The surface covered by this nanobody, on cofilin from Sclerotiniaceae fungi, was a largely hydrophobic helical patch bordered by polar and charged residues on nearby strands and loops. All structures and changes in binding described here were computed, not measured.

Cofilin sequence: MKLQKKIKWIVYKINDEGTKVVVDTSSESADWEPFREVLVNAKALNKNKTQGKGPRYAVYDFNYDLANGEGQRTKLTFISWSPDDASTFPKMMYASTKESFKRALSGLSGDELQANDEADLEENEMLKTVSKGTAALK

Starting nanobody: EVQLVESGGGLVQTGGSLRLSCTASGSISRFNIMGWYRQVPGTQYELVAGIDNDGNADYEDSVKGRFTISRDNAKNTLYLQMNSLKPEDTGMYYCAGLNFEKNSLSWGQGTQVTVSS

Numbering is sequential along each chain, not by an antibody scheme. Residues are the nanobody's unless assigned to cofilin.

Trial 1, p.Ile33Gln/p.Asp58Val, gave a large predicted loss. In CDR1, Ile33 had rested against cofilin's Thr88, Lys91 and Met92, and in CDR2, Asp58 against its Phe89. The variant could not be placed reliably, so neither the new amide at 33 nor the missing carboxylate at 58 could be singled out.

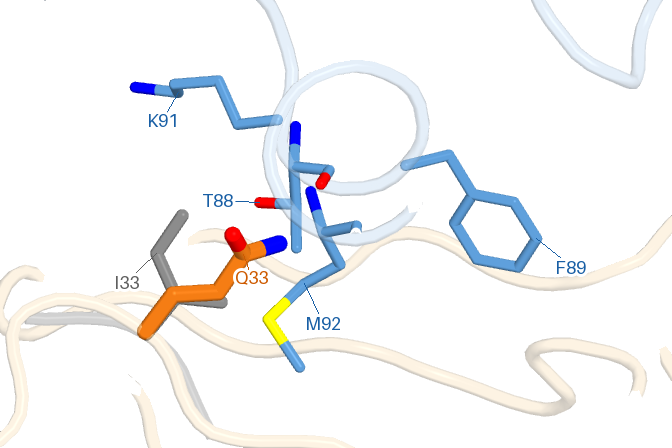
p.Ile33Gln on the earlier pose, with the old side chain gray, the new orange, and cofilin's Thr88, Phe89, Lys91 and Met92 blue. The close-ups each come from a single predicted structure, whose polar contacts are dashed; the description keeps to bonds found in a majority of the models.

In trial 2, p.Gly35Ala/p.Tyr59Ala/p.Asn103His made predicted binding much weaker. Asn103 in CDR3 had hydrogen-bonded to cofilin's Lys98, Glu112 and Gln114, whereas Gly35 and Tyr59 only grazed the target. No dependable complex emerged; the histidine ring may have been too bulky.

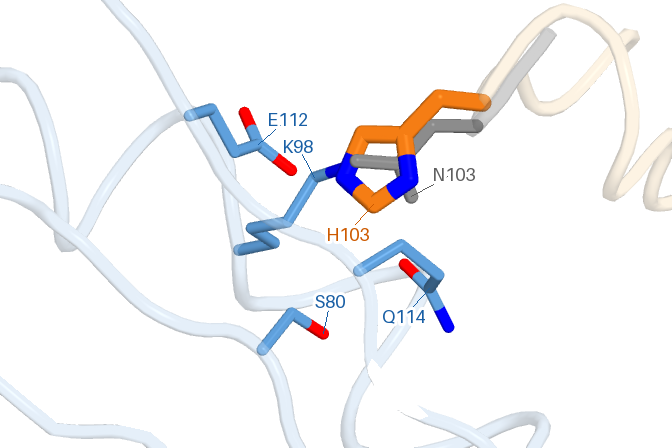
p.Asn103His on the earlier pose, near cofilin's Lys98, Glu112 and Gln114.

Trial 3, p.Glu101Arg/p.Asn103Gly, brought a large predicted gain and became the current lead. Gly103 shed asparagine's side-chain hydrogen bonds but kept the backbone bond to cofilin's Lys98. Glu101 had lacked a steady partner; Arg101 brushed cofilin's Gln114, and Phe100 now met its Asp84 and Asn116. Glycine may have let CDR3 settle closer.

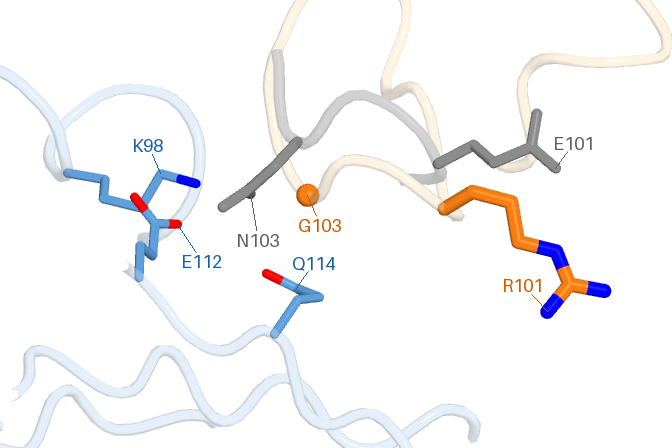
p.Glu101Arg/p.Asn103Gly beside cofilin's Lys98, Glu112 and Gln114.

With p.Asp58Glu/p.Tyr59Phe in trial 4, the modelled interaction got stronger, and both substitutions were kept. Asp58 had lain against cofilin's Lys47 and Phe89, whereas Glu58 hydrogen-bonded to the backbone of its Thr88 and Phe89. The extra methylene probably brought the carboxylate within reach of the helix's start. Phe59, like tyrosine, made only glancing contact.

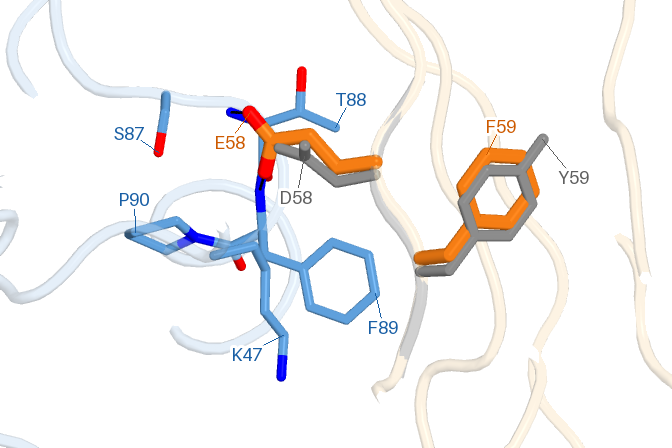
p.Asp58Glu/p.Tyr59Phe with cofilin's Lys47, Thr88 and Phe89.

Trial 5, p.Ile33Leu/p.Gly35Arg/p.Ser104Ala, left predicted binding far weaker. No reliable placement was found. Gly35 had sat just within reach of cofilin's Met92, so arginine plausibly lacked room, though it was not tested alone.

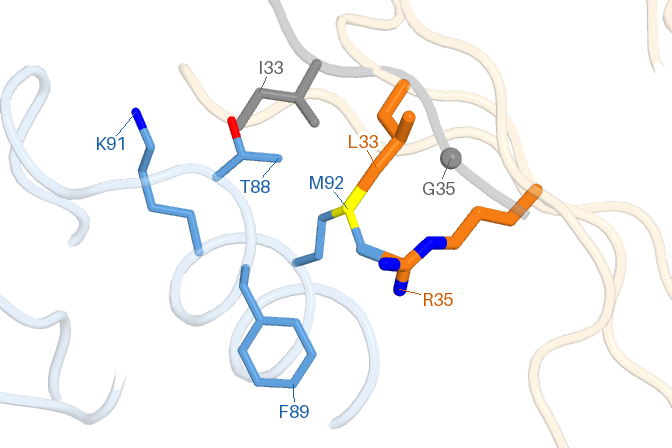
p.Ile33Leu/p.Gly35Arg near cofilin's Thr88, Phe89, Lys91 and Met92.

After p.Ile33Leu/p.Ser104Asn in trial 6, predicted binding was essentially unchanged, and the current lead stood. Leu33 retained isoleucine's helix contacts, and Asn104 added a hydrogen bond to cofilin's Lys98. Perhaps offsetting this, Leu98 lost contact with cofilin's Lys91 and Met92, and Arg101 lost the bond it had by then formed to cofilin's Asn116.

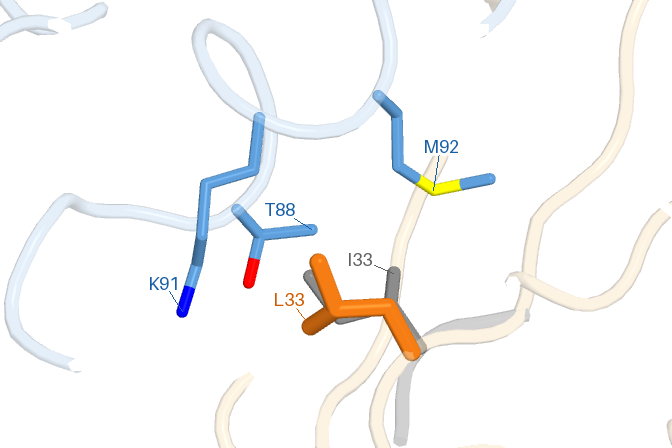
p.Ile33Leu with cofilin's Thr88, Lys91 and Met92.

Trial 7, p.Glu58Val/p.Lys102Leu, produced a large predicted loss. Valine still touched cofilin's Thr88 and Phe89 but could not hydrogen-bond to their backbone, and Glu60 lost its salt bridge to cofilin's Lys47. Position 102 was peripheral before and after, making 58 the likelier cause.

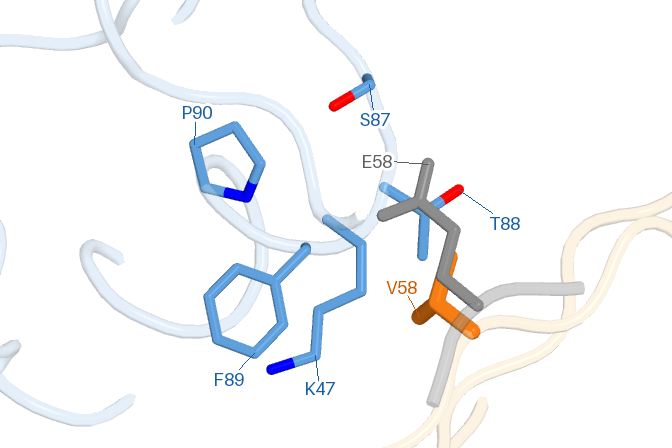
p.Glu58Val beside cofilin's Lys47, Thr88 and Phe89.

In trial 8, p.Ala96Ser/p.Arg101Asp weakened the modelled interaction. Arg101 had hydrogen-bonded to cofilin's Asn116 and formed a salt bridge with its Asp120. Aspartate did neither, and its charge presumably suited that acidic neighbor poorly. Position 96 only skimmed cofilin's Met92 either way.

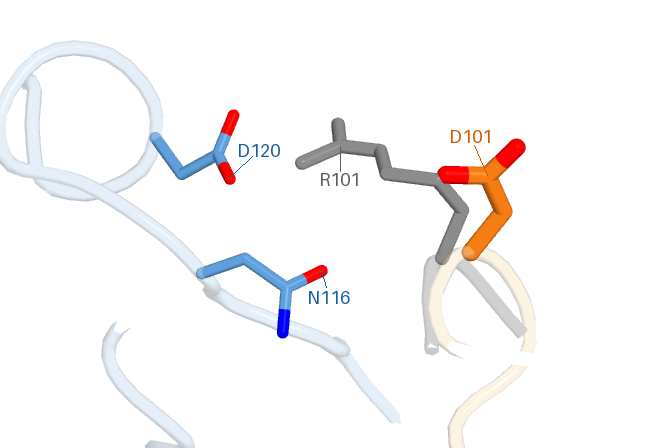
p.Arg101Asp near cofilin's Asn116 and Asp120.

Trial 9 introduced p.Leu98Val/p.Lys102Arg, and predicted binding became much weaker. The shorter Val98 still met cofilin's Met92 and Ala95 but no longer its Lys91, and Phe100 lost a backbone bond to cofilin's Gln114. A new backbone bond from Arg102 to cofilin's Lys98 apparently did not compensate.

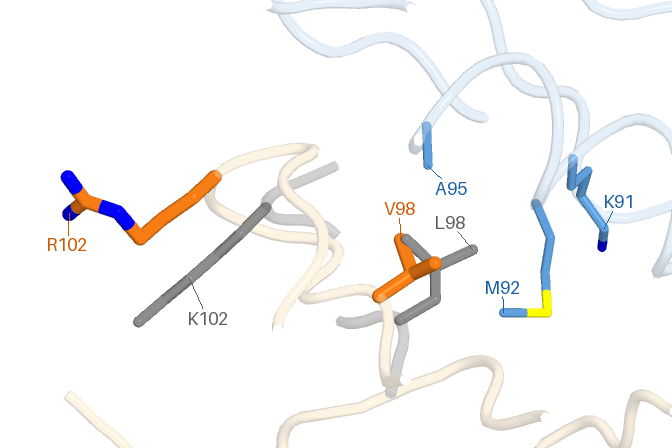
p.Leu98Val/p.Lys102Arg with cofilin's Lys91, Met92 and Ala95.

Trial 10, p.Asp52Lys/p.Leu98Tyr/p.Phe100Thr, yielded a predicted gain, and all three joined the current lead. Where Asp52 had hardly engaged, Lys52 hydrogen-bonded to the backbone of cofilin's Ala86 and lay along its Ser87 and Thr88. Tyr98 preserved leucine's helix contacts and added hydrogen bonds to cofilin's Ser82 and Gln114, as a ring tipped with a hydroxyl can. Thr100 gave up phenylalanine's packing, but its backbone bonded to cofilin's Asn116 as well as Gln114. Their separate contributions remained unknown.

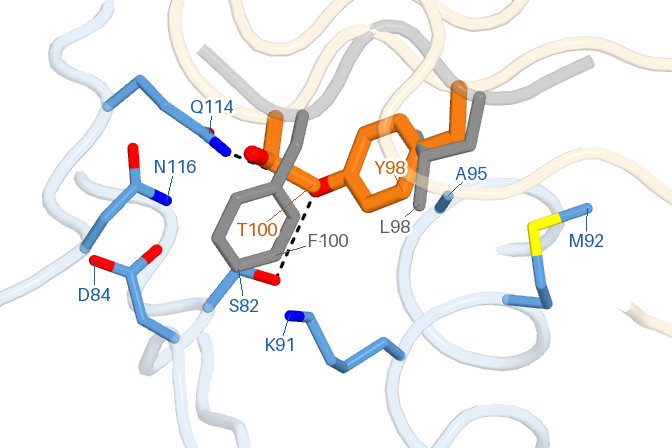
p.Leu98Tyr/p.Phe100Thr among cofilin's Ser82, Lys91, Met92, Gln114 and Asn116.

With p.Gly50Ala/p.Tyr98Glu/p.Gly103Arg in trial 11, the modelled interaction got far weaker. Glu98 lost tyrosine's packing and hydrogen bonds, while Ala50 met cofilin's Phe89. Arg103 formed a salt bridge with cofilin's Asp84 but approached its positively charged Lys91. Lost packing and repulsion may have outweighed the new contacts.

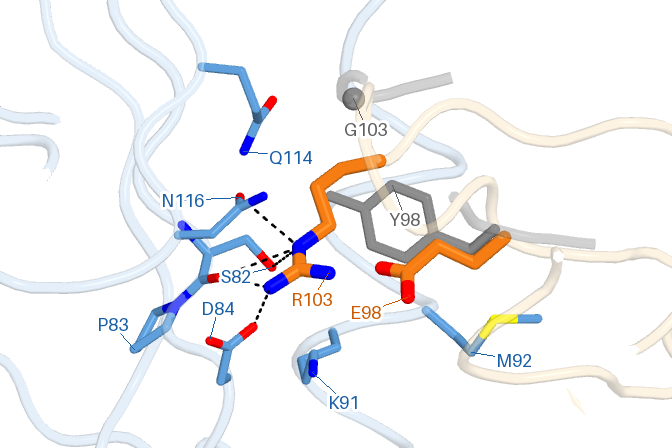
p.Tyr98Glu/p.Gly103Arg near cofilin's Ser82, Asp84, Lys91 and Gln114.

Trial 12, p.Glu58Ile/p.Arg101Glu, resulted in a large predicted loss. The complex could not be modelled with confidence. The substitutions removed both the carboxylate that had bonded to the helix backbone and the positive partner of cofilin's Asp120, probably loosening two separate anchors.

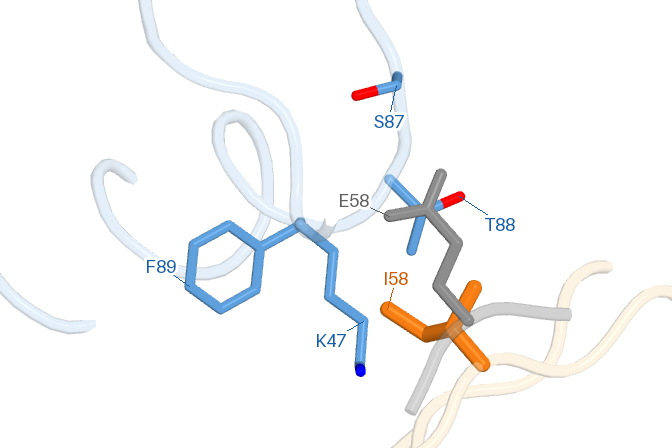
p.Glu58Ile with cofilin's Lys47, Ser87, Thr88 and Phe89.

In trial 13, p.Ile33Val/p.Asn56Gln/p.Gly103Asp weakened predicted binding sharply. Val33 kept isoleucine's partners, and Gln56 merely brushed cofilin's Thr88. Asp103 exchanged the backbone bond to cofilin's Lys98 for a salt bridge but lay near its Glu112, a possible source of repulsion. Tyr98 also lost its hold on cofilin's Ser82 and Lys91.

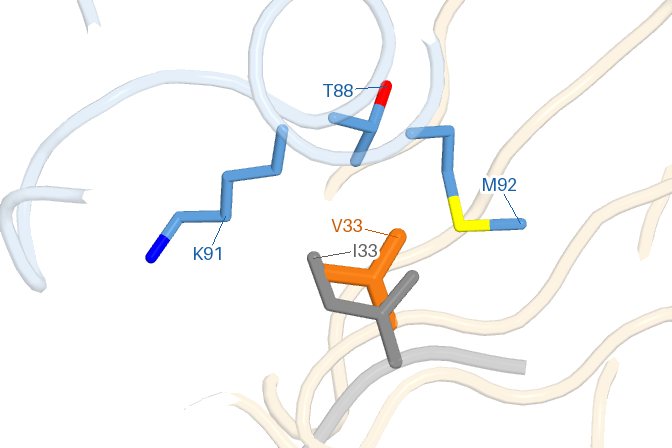
p.Ile33Val beside cofilin's Thr88, Lys91 and Met92.

Trial 14, p.Phe59Tyr/p.Gly103Leu, made the modelled interaction much weaker. Position 59 stayed marginal. Leu103 kept the backbone bond and added contacts with cofilin's Ser80, Ser82 and Gln114, yet hydrogen bonds from Lys52, Tyr98 and Thr100 were lost, suggesting that its bulk disturbed the wider fit.

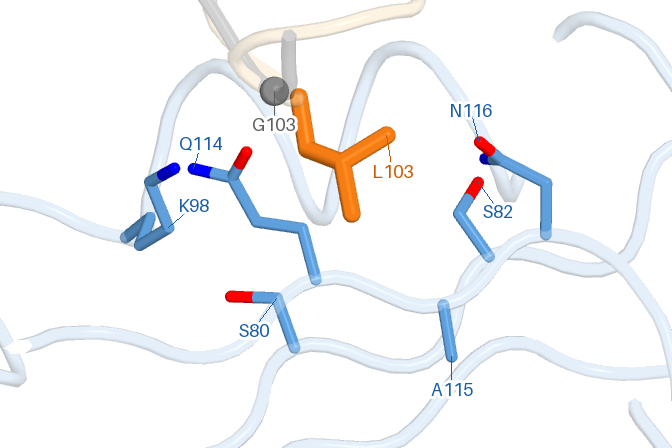
p.Gly103Leu among cofilin's Ser80, Ser82, Lys98 and Gln114.

For trial 15, p.Gly50Gln/p.Phe59Leu/p.Leu105His, the outcome was a large predicted loss. Leu105 had covered cofilin's Met92, Ala95 and Ser96, and Gly50 had been close to its Phe89. Polar side chains may have suited this greasy patch poorly, but there was no trustworthy pose to confirm it.

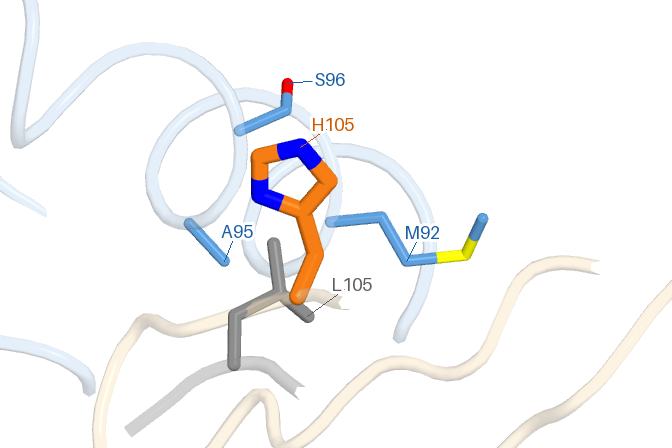
p.Leu105His near cofilin's Met92, Ala95 and Ser96.

The best design came from trial 10. It carried p.Asp52Lys/p.Asp58Glu/p.Tyr59Phe/p.Leu98Tyr/p.Phe100Thr/p.Glu101Arg/p.Asn103Gly, and its predicted binding was far stronger than the starting nanobody's, with a confidently modelled interface.

Final nanobody: EVQLVESGGGLVQTGGSLRLSCTASGSISRFNIMGWYRQVPGTQYELVAGIKNDGNAEFEDSVKGRFTISRDNAKNTLYLQMNSLKPEDTGMYYCAGYNTRKGSLSWGQGTQVTVSS

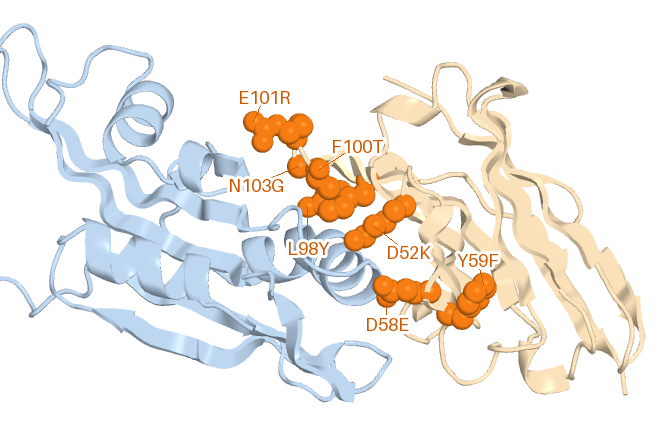
The final complex, with cofilin pale blue, the nanobody pale orange and side chains differing from the start as orange spheres.

The predictions favored hydrophobic and aromatic cover for cofilin's helix around Phe89 and Met92, supplied by Ile33 (leucine seemed tolerated), Tyr37, Leu47, Tyr98 and Leu105. Around it they favored polar groups with enough reach: Glu58 and Lys52 to cofilin's backbone, the Tyr98 hydroxyl to its Ser82 and Gln114, and Arg101 to its Asp120. Thr100 and Gly103 held on through their own backbones.

Since substitutions always came in groups, what to avoid was inferred: aliphatic residues at 58, acids at 101, short or acidic residues at 98, histidine at 105, and side chains in place of glycine at 35, 50 or 103, even when they added contacts.